User: A tryptophan sits at the start of a helix in the site I'm looking at, on a CarD-like protein from Phascolarctobacterium. The binder is an 82-residue minibinder.

Target sequence: MFAMGDRVVYPLHGGAIIKDIEAHIQDGETVKYYILQMLFDNMTVSVPVENAEKLGLRYIGDDETLAIIQNTLHEVPDVQTVKAISWNRRFQLYMQKIKSGSVAEVARIFKILTILERRKKISVGERRLLHSTKQILQSEIMLIKDVDAEKAGNWLERCCN

Starting binder: HRLRDPAMEIAEQLAAVVEEHYAEAENLEIRISAEVDEEEGEATGTLTVFLDGREINEFTAYYFDGDSVDEIVDDLKEFAVR

Predicted structure:
């Protein structure tokens, strides 16, 4: 169970702080929600307490998580096999991996999309996913290192080089 | 609309696949929508699947001008019902 003030990661959305736990009445039943304060976009997200673990909500990592990100971003992915898969299928596979909550998989997707962007113009769909994966990584780095978005972004960029 | 209509058709056909997969469910709801980017020549069709009032899946398919709707639906069926 998470508590108020906990630093967490929500798959697809990124790093957050649990601002509150609220109870709501839905169809005569009490349903509890975690209220997440997201680090980007100054918005809140409600996550049902009973489904939080299934949805992949987790505590932020530590220095080992940062090492995983760094090591993953140093890998040279096989971009040629990416060409063999249609965008529709690539998108579905990427979304499955991001939803799994694996920071290594998110970093791997971010690296692939970064390389593709550097080589050629990427599609709107690819660009949106690039932005989302960057935001997820950057926000967790911000929470782990206790630094702002600029410093976390610079750290992330250095890892990709 | 030359982008929106095919994207909506993809979503509708994939929604039918989802409905068949959950044929025994009493409280299945599927919401579909489409978004268009005319400058890039693309559209997306999105399905959001609810079972017993809870979202269990959100699925998005891309349509590019000139694509075959039937081929996209056949390619993506397995992902829509995972």
């Amino acid at each position: 169970m998470f508590a108020m003030g906990d630093r967490v990661v929500y798959p697809l959305h990124g790093g957050a702080i649990i601002k509150d736990i609220e109870a709501h009445i839905q169809d005569g039943e009490t349903v509890k929600y975690y209220i997440l304060q997201m680090l980007f976009d100054n918005m809140t997200v409600s996550v049902p307490v009973e489904n939080a673990e299934k949805l992949g909500l987790r505590y932020i990592g530590d220095d080992e998580t940062l090492a995983i990100i760094q090591n993953t971003l140093h890998e040279v992915p096989d971009v040629q096999t990416v060409k063999a898969i249609s965008w529709n299928r690539r998108f579905q596979l990427y979304m499955q991996k991001i939803k799994s909550g694996s920071v290594a998989e998110v970093a791997r997707i971010f690296k692939i999309l970064t390389i593709l962007e550097r080589r050629k113009k990427i599609s709107v769909g690819e660009r949106r996913l690039l932005h989302s994966t960057k935001q997820i990584l950057q926000s967790e780095i911000m929470l782990i290192k206790d630094v702002d978005a600029e410093k976390a972004g610079n750290w992330l960029e250095r890892c990709c080089n | 609309h030359r982008l929106r209509d095919p994207a909506m058709e993809i979503a509708e056909q994939l929604a039918a696949v989802v409905e068949e997969h959950y044929a025994e469910a009493e409280n299945l709801e599927i919401r579909i929508s489409a978004e268009v980017d005319e400058e890039e020549g693309e559209a997306t069709g999105t399905l959001t699947v609810f079972l017993d009032g809870r979202e269990i899946n959100e699925f998005t398919a891309y349509y590019f001008d000139g694509d075959s709707v039937d081929e996209i639906v056949d390619d993506l069926k397995e992902f829509a019902v995972r």

How should I read the effects of mutating it?

Expert: Every structure and outcome here is computed rather than measured, so treat each as plausible but unverified. Each round mutates the incumbent, the best binder so far, and is compared with it.

User: Does Phe59His make this a weaker binder of the target?

Expert: Yes, it is predicted to be weaker. Phe59, on the binder's third strand, rests against target Gln92, and with histidine the binder has no reliable placement. The more polar ring may suit this position poorly, and phenylalanine stays.

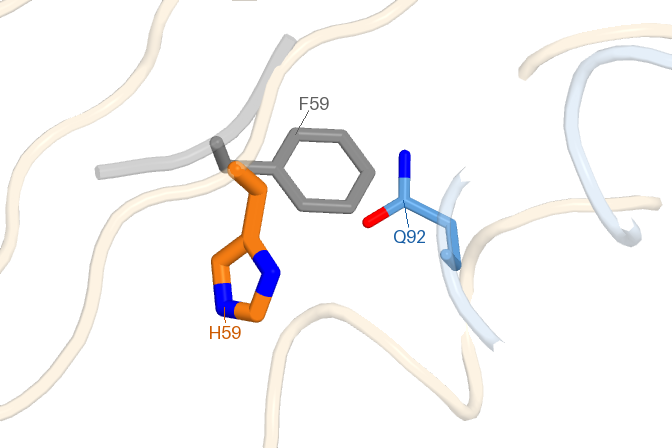
Phe59His beside target Gln92, with the old side chain in gray, the new one in orange and the target's residues in blue. Each close-up shows one of several predicted models, with close polar atoms joined by dashes; a bond that most other predictions lack is treated as absent in the text.

User: Could Asp75Leu weaken the interaction with the target?

Expert: Yes, it likely weakens it. Asp75, on the binder's second helix, lies against target Arg89, forming a salt bridge and a backbone hydrogen bond. Leucine offers neither a charge nor a side-chain hydrogen bond acceptor, which may explain why this variant's docking is uncertain.

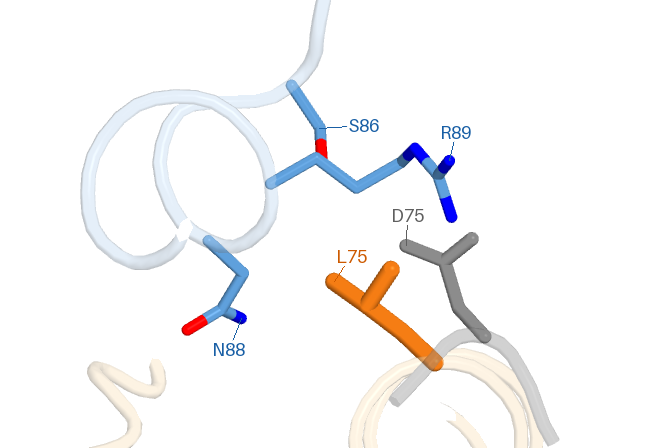
Asp75Leu overlaid on the incumbent's pose, with target Ser86, Asn88 and Arg89.

User: Can the Glu35Lys variant out-bind the incumbent?

Expert: No, the prediction is a tie. Position 35, on the binder's first strand, makes no lasting target contact as either glutamate or lysine. That is probably why reversing its charge matters so little, and the mutation is not kept.

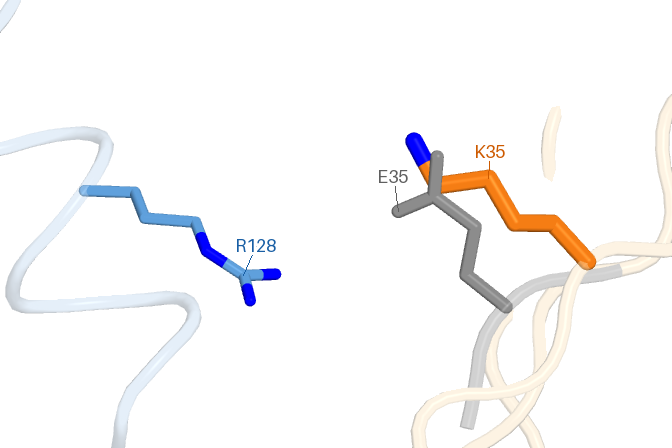
Glu35Lys, shown with target Arg128.

User: Is the interaction likely to be reinforced by Ile72Gln/Asp75Glu?

Expert: No, likely undermined. On the binder's second helix, Ile72 only grazes target Asn88, while Asp75 pairs with target Arg89. The variant cannot be placed with confidence. Glutamate preserves the charge, whereas glutamine replaces a hydrophobic side chain that might support the fold, but their effects are not separated here.

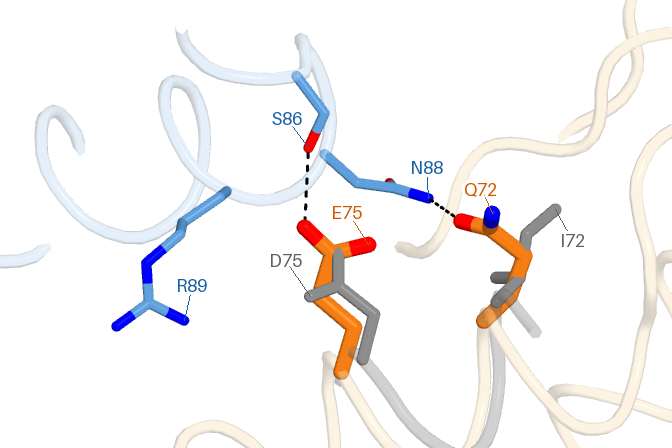
Ile72Gln/Asp75Glu with target Ser86, Asn88 and Arg89.

User: Does Glu42Tyr/Arg54Asn leave binding intact?

Expert: No, it impairs predicted binding. Glu42, on the binder's second strand, brushes target Val124 and Gly125, and Arg54, on the third, brushes target Pro48 and Asn51. Both lose their charge, and no clear binding mode remains. Such faint contacts do not explain the loss.

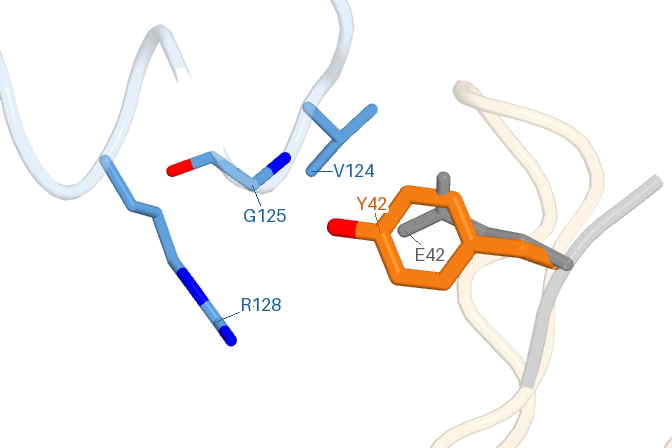
Glu42Tyr superimposed on the incumbent's pose, with target Val124, Gly125 and Arg128.

User: Does Glu40Ile/Glu58Tyr make this a weaker binder?

Expert: Yes, weaker in the prediction. The binder's loop residue Glu40 leans on target Val124, and Glu58, on its third strand, just reaches target Lys99. Isoleucine might seem a natural partner for valine, yet replacing both acids leaves the complex poorly defined. Neither mutation can be blamed alone.

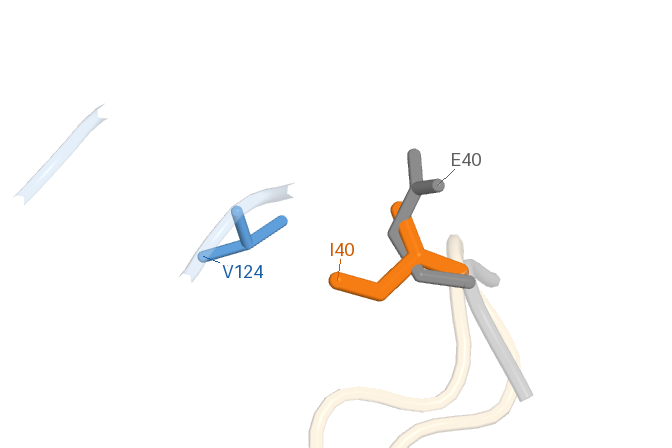
Glu40Ile overlaid on the incumbent's pose beside target Val124.

User: Could Glu40Trp/Thr60His weaken the interaction?

Expert: Yes, it is expected to. Binder Glu40 meets target Val124, while Thr60, on the third strand, has a backbone hydrogen bond with target Gln92. Both replacements are bulkier rings and might crowd the interface, though the variant's placement is too uncertain to show that.

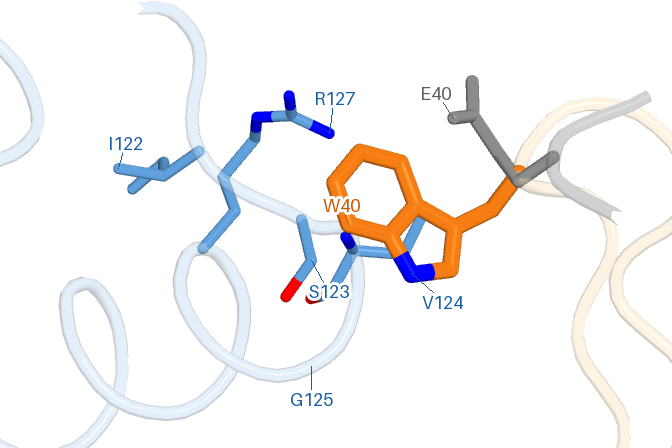
Glu40Trp set on the incumbent's pose, with target Ile122, Ser123, Val124, Gly125 and Arg127.

User: Can the Phe79Leu variant out-bind the incumbent?

Expert: No, it is predicted to fall short. Phe79, on the binder's second helix, nestles among target Arg89, Gln92 and Leu93. With leucine, no dependable complex emerges. Leucine is also hydrophobic, so the breadth and flatness of the ring probably matter.

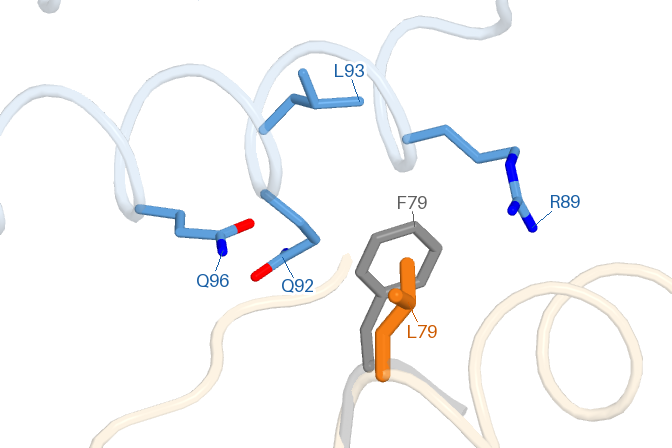
Phe79Leu among target Arg89, Gln92, Leu93 and Gln96.

User: Is the interaction likely to be reinforced by Tyr62Glu/Ile72Ser?

Expert: No, likely undermined, so the starting binder remains the incumbent. Tyr62, on its third strand, lies against target Trp87, Phe91 and Gly125 and has a backbone hydrogen bond with Asn88, which binder Ile72 grazes. The variant has no settled placement. A charge probably suits that aromatic patch badly, although the small, polar serine may also contribute.

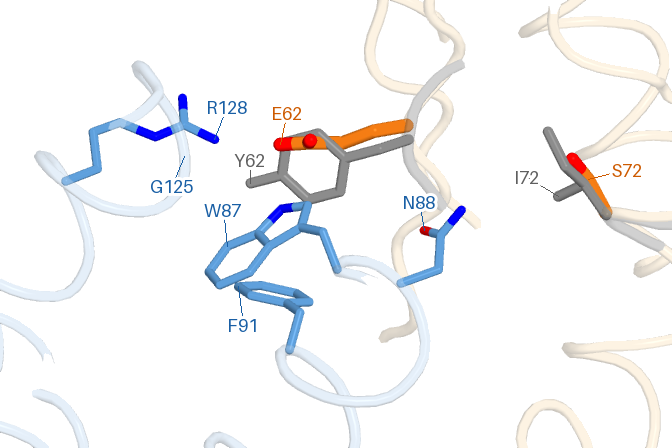
Tyr62Glu/Ile72Ser overlaid on the incumbent's pose, with target Trp87, Asn88, Phe91, Gly125 and Arg128.

User: Does Phe59Val/Asp75Glu leave binding intact?

Expert: Yes, and it improves predicted binding, making this the new incumbent. Val59 only skims target Gln92, where phenylalanine rested. Glu75 hydrogen bonds to target Ser86 in place of aspartate's contacts with Arg89. Elsewhere, binder Thr60 settles against target Phe91, binder Phe64 leaves target Trp87, and binder Arg54 approaches the like-charged target Lys54. A smaller strand residue and a longer acid may let the binder seat differently, but the credit belongs to the pair.

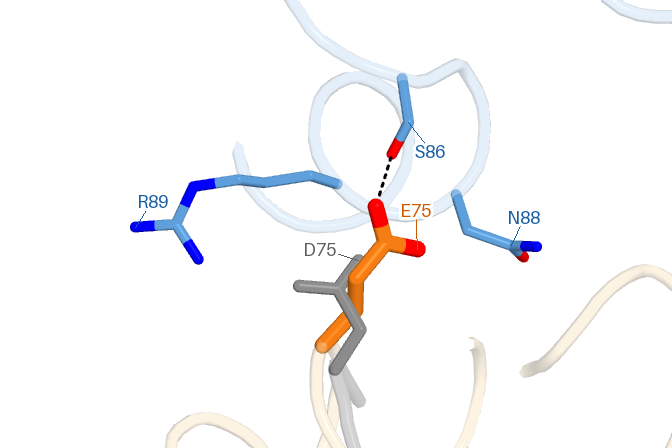
Asp75Glu with target Ser86, Asn88 and Arg89.

User: Does Glu40Leu/Phe79Thr make this a weaker binder?

Expert: Yes, it is predicted to be far weaker. Binder Glu40 touches target Val124, and Phe79 covers target Arg89, Gln92 and Leu93. The variant lacks a convincing docked arrangement. Threonine is probably too small to replace the ring, though the loop mutation may share the blame.

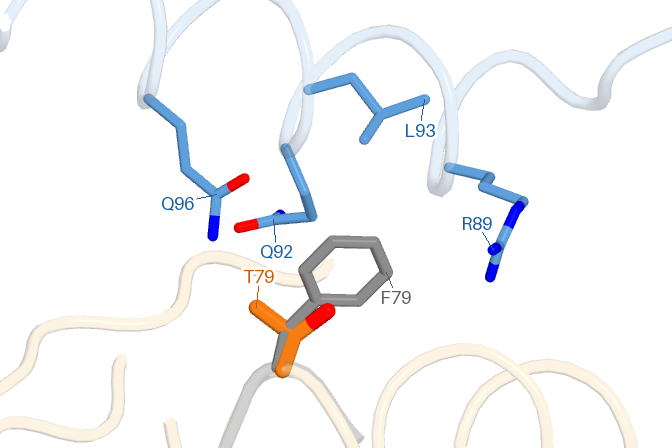
Phe79Thr superimposed on the incumbent's pose, with target Arg89, Gln92, Leu93 and Gln96.

User: Could Phe79Leu weaken the interaction now that Val59 and Glu75 are in place?

Expert: Yes, it likely weakens it greatly. The binder's ring still sits against target Arg89, Gln92 and Leu93, and leucine again leaves the docking unresolved. The same single mutation losing in two backgrounds strengthens the case for a large aromatic side chain here.

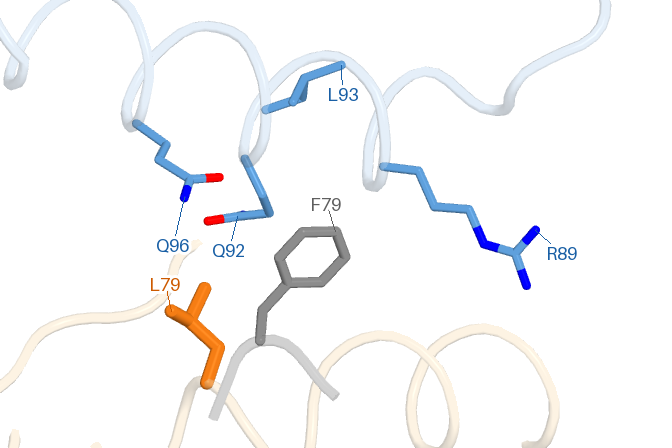
Phe79Leu with target Arg89, Gln92, Leu93 and Gln96.

User: Can the Tyr62Phe variant out-bind the incumbent?

Expert: Yes, by a large predicted margin, and it becomes the incumbent. Binder Phe62 keeps tyrosine's contacts with target Trp87 and Phe91 and the backbone hydrogen bond with Asn88, and now also presses against Asn88. Only a hydroxyl is removed. Burying that group without a good partner is costly, so the plain ring plausibly fits this aromatic patch more comfortably.

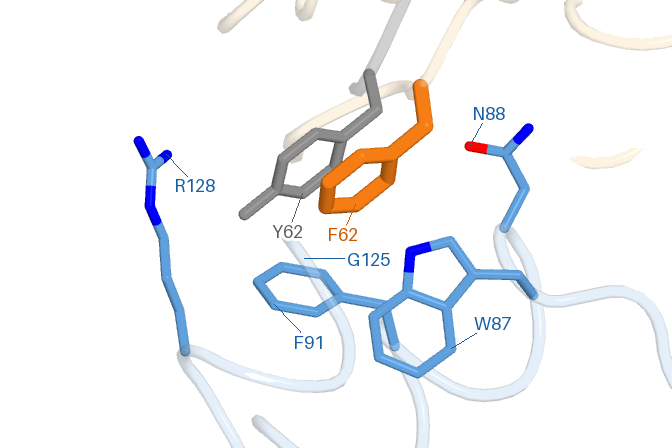
Tyr62Phe among target Trp87, Asn88, Phe91, Gly125 and Arg128.

User: Is the interaction likely to be reinforced by Thr60Pro/Glu75Asp?

Expert: No, likely undermined severely. Binder Thr60 touches target Phe91 and has a backbone hydrogen bond with Gln92. Binder Glu75 hydrogen bonds to target Ser86 and, in this incumbent, meets Arg89 through packing and a backbone hydrogen bond. The variant has no trustworthy placement. Proline lacks an amide hydrogen and tends to disrupt strands, making it a suspect, but this round does not isolate it.

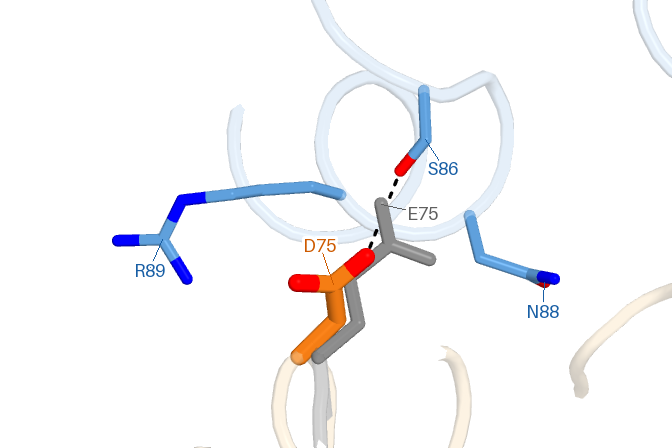
Glu75Asp beside target Ser86, Asn88 and Arg89.

User: Does Leu76Val/Phe79Arg leave binding intact?

Expert: No, it sharply impairs predicted binding. On the binder's second helix, Leu76 rests on target Asn88 and Gln92, next to Phe79 on target Arg89, Gln92 and Leu93. The mutated binder finds no clear seat. Valine is shorter and less suited to helices, and arginine brings positive charge toward Arg89, so either could hurt.

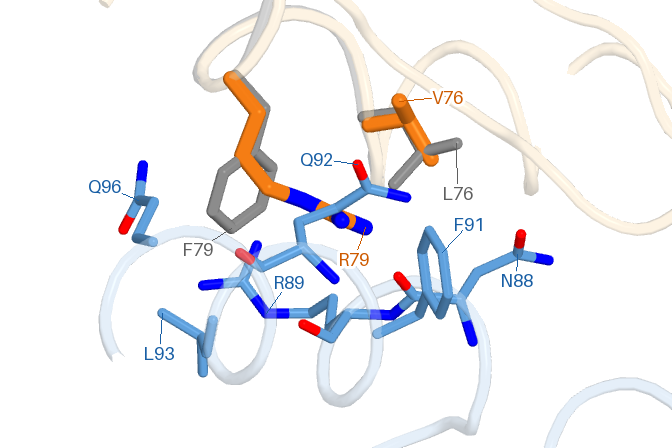
Leu76Val/Phe79Arg overlaid on the incumbent's pose, with target Asn88, Arg89, Phe91, Gln92, Leu93 and Gln96.

User: Does Phe64Tyr/Arg82Gln make this a weaker binder?

Expert: No, it is predicted to be a stronger one, and both loop mutations join the incumbent. Binder Phe64 has no stable target contact, whereas Tyr64 lightly touches target Trp87. Binder Arg82 grazes target Gln96, while Gln82 makes no lasting contact, and binder Phe79 now extends its packing to Gln96. That fuller fit may help, but neither mutation can be credited alone.

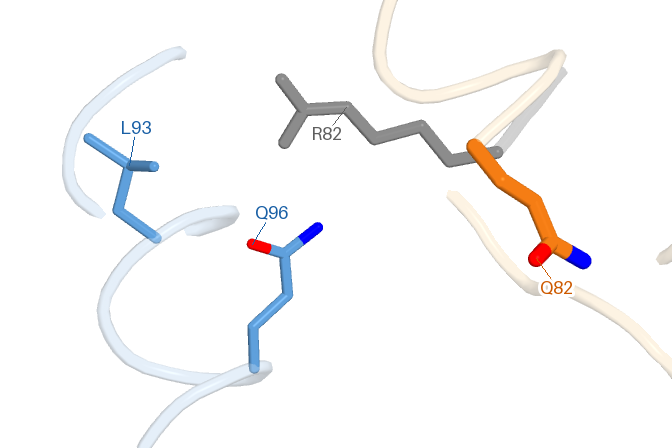
Arg82Gln with target Leu93 and Gln96.

User: Could Glu75Asp alone weaken the interaction?

Expert: Unlikely; it is expected to stay similar, and the incumbent keeps Glu75. Aspartate retains the hydrogen bond to target Ser86, along with the packing and backbone hydrogen bond at Arg89. Binder Glu40 gains a salt bridge with target Arg127, without evident benefit. Either acid seems to serve, which points toward proline as the trouble in Thr60Pro/Glu75Asp, although the background differs.

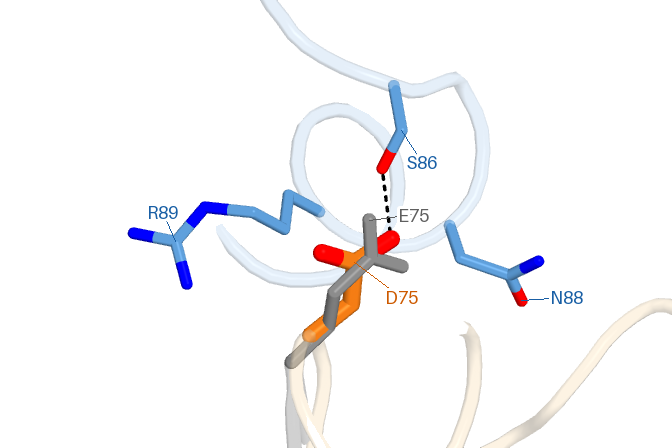
Glu75Asp with target Ser86, Asn88 and Arg89.

User: Which design is best overall?

Expert: The one carrying Phe59Val/Tyr62Phe/Phe64Tyr/Asp75Glu/Arg82Gln. It is predicted to bind far better than the starting design, and its interface is modelled with confidence.

Final binder: HRLRDPAMEIAEQLAAVVEEHYAEAENLEIRISAEVDEEEGEATGTLTVFLDGREINEVTAFYYDGDSVDEIVDELKEFAVQ

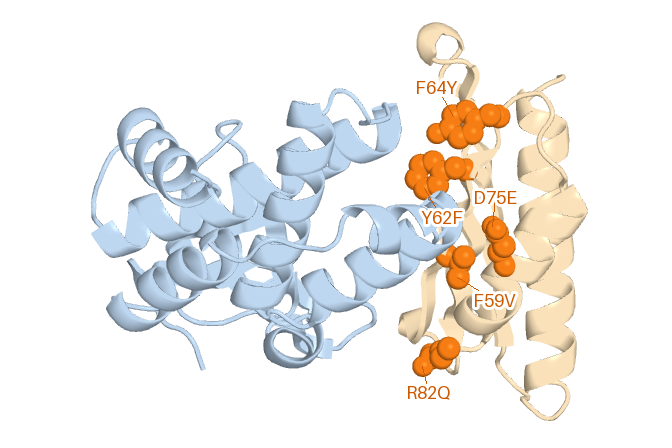
The whole final complex, with the target in pale blue, the binder in pale orange and the side chains that differ from the start as orange spheres.

User: What does this target want from a binder?

Expert: The predictions favor two phenylalanines against the target helix that begins at Trp87. Binder Phe62 covers target Trp87 and Phe91, where it does much better than tyrosine, and binder Phe79 spans target Arg89, Gln92, Leu93 and Gln96. Supporting them, the binder's hydrophobic Leu76 meets target Asn88 and Gln92, and its strand-friendly Thr60 touches target Phe91. Backbone hydrogen bonds link binder positions 60 and 62 to target Gln92 and Asn88, respectively.

Around that center, the favored design presents acids. Either glutamate or aspartate at binder position 75 engages target Ser86 and Arg89. Binder Glu78 forms a salt bridge with target Arg89, binder Asp37 and Glu42 pair with target Arg128, and binder Glu40 rests on target Val124. Val59, Tyr64 and Gln82 also belong to the favored binder, though each is supported only as part of a pair.

The predictions argue against shrinking the binder's Phe79, putting histidine at 59 or replacing the acid at 75 with leucine. With less certainty, because these mutations come in pairs, they also disfavor proline or histidine at 60, a charge at 62 or 79, polar residues at 72 and hydrophobic replacements for Glu40.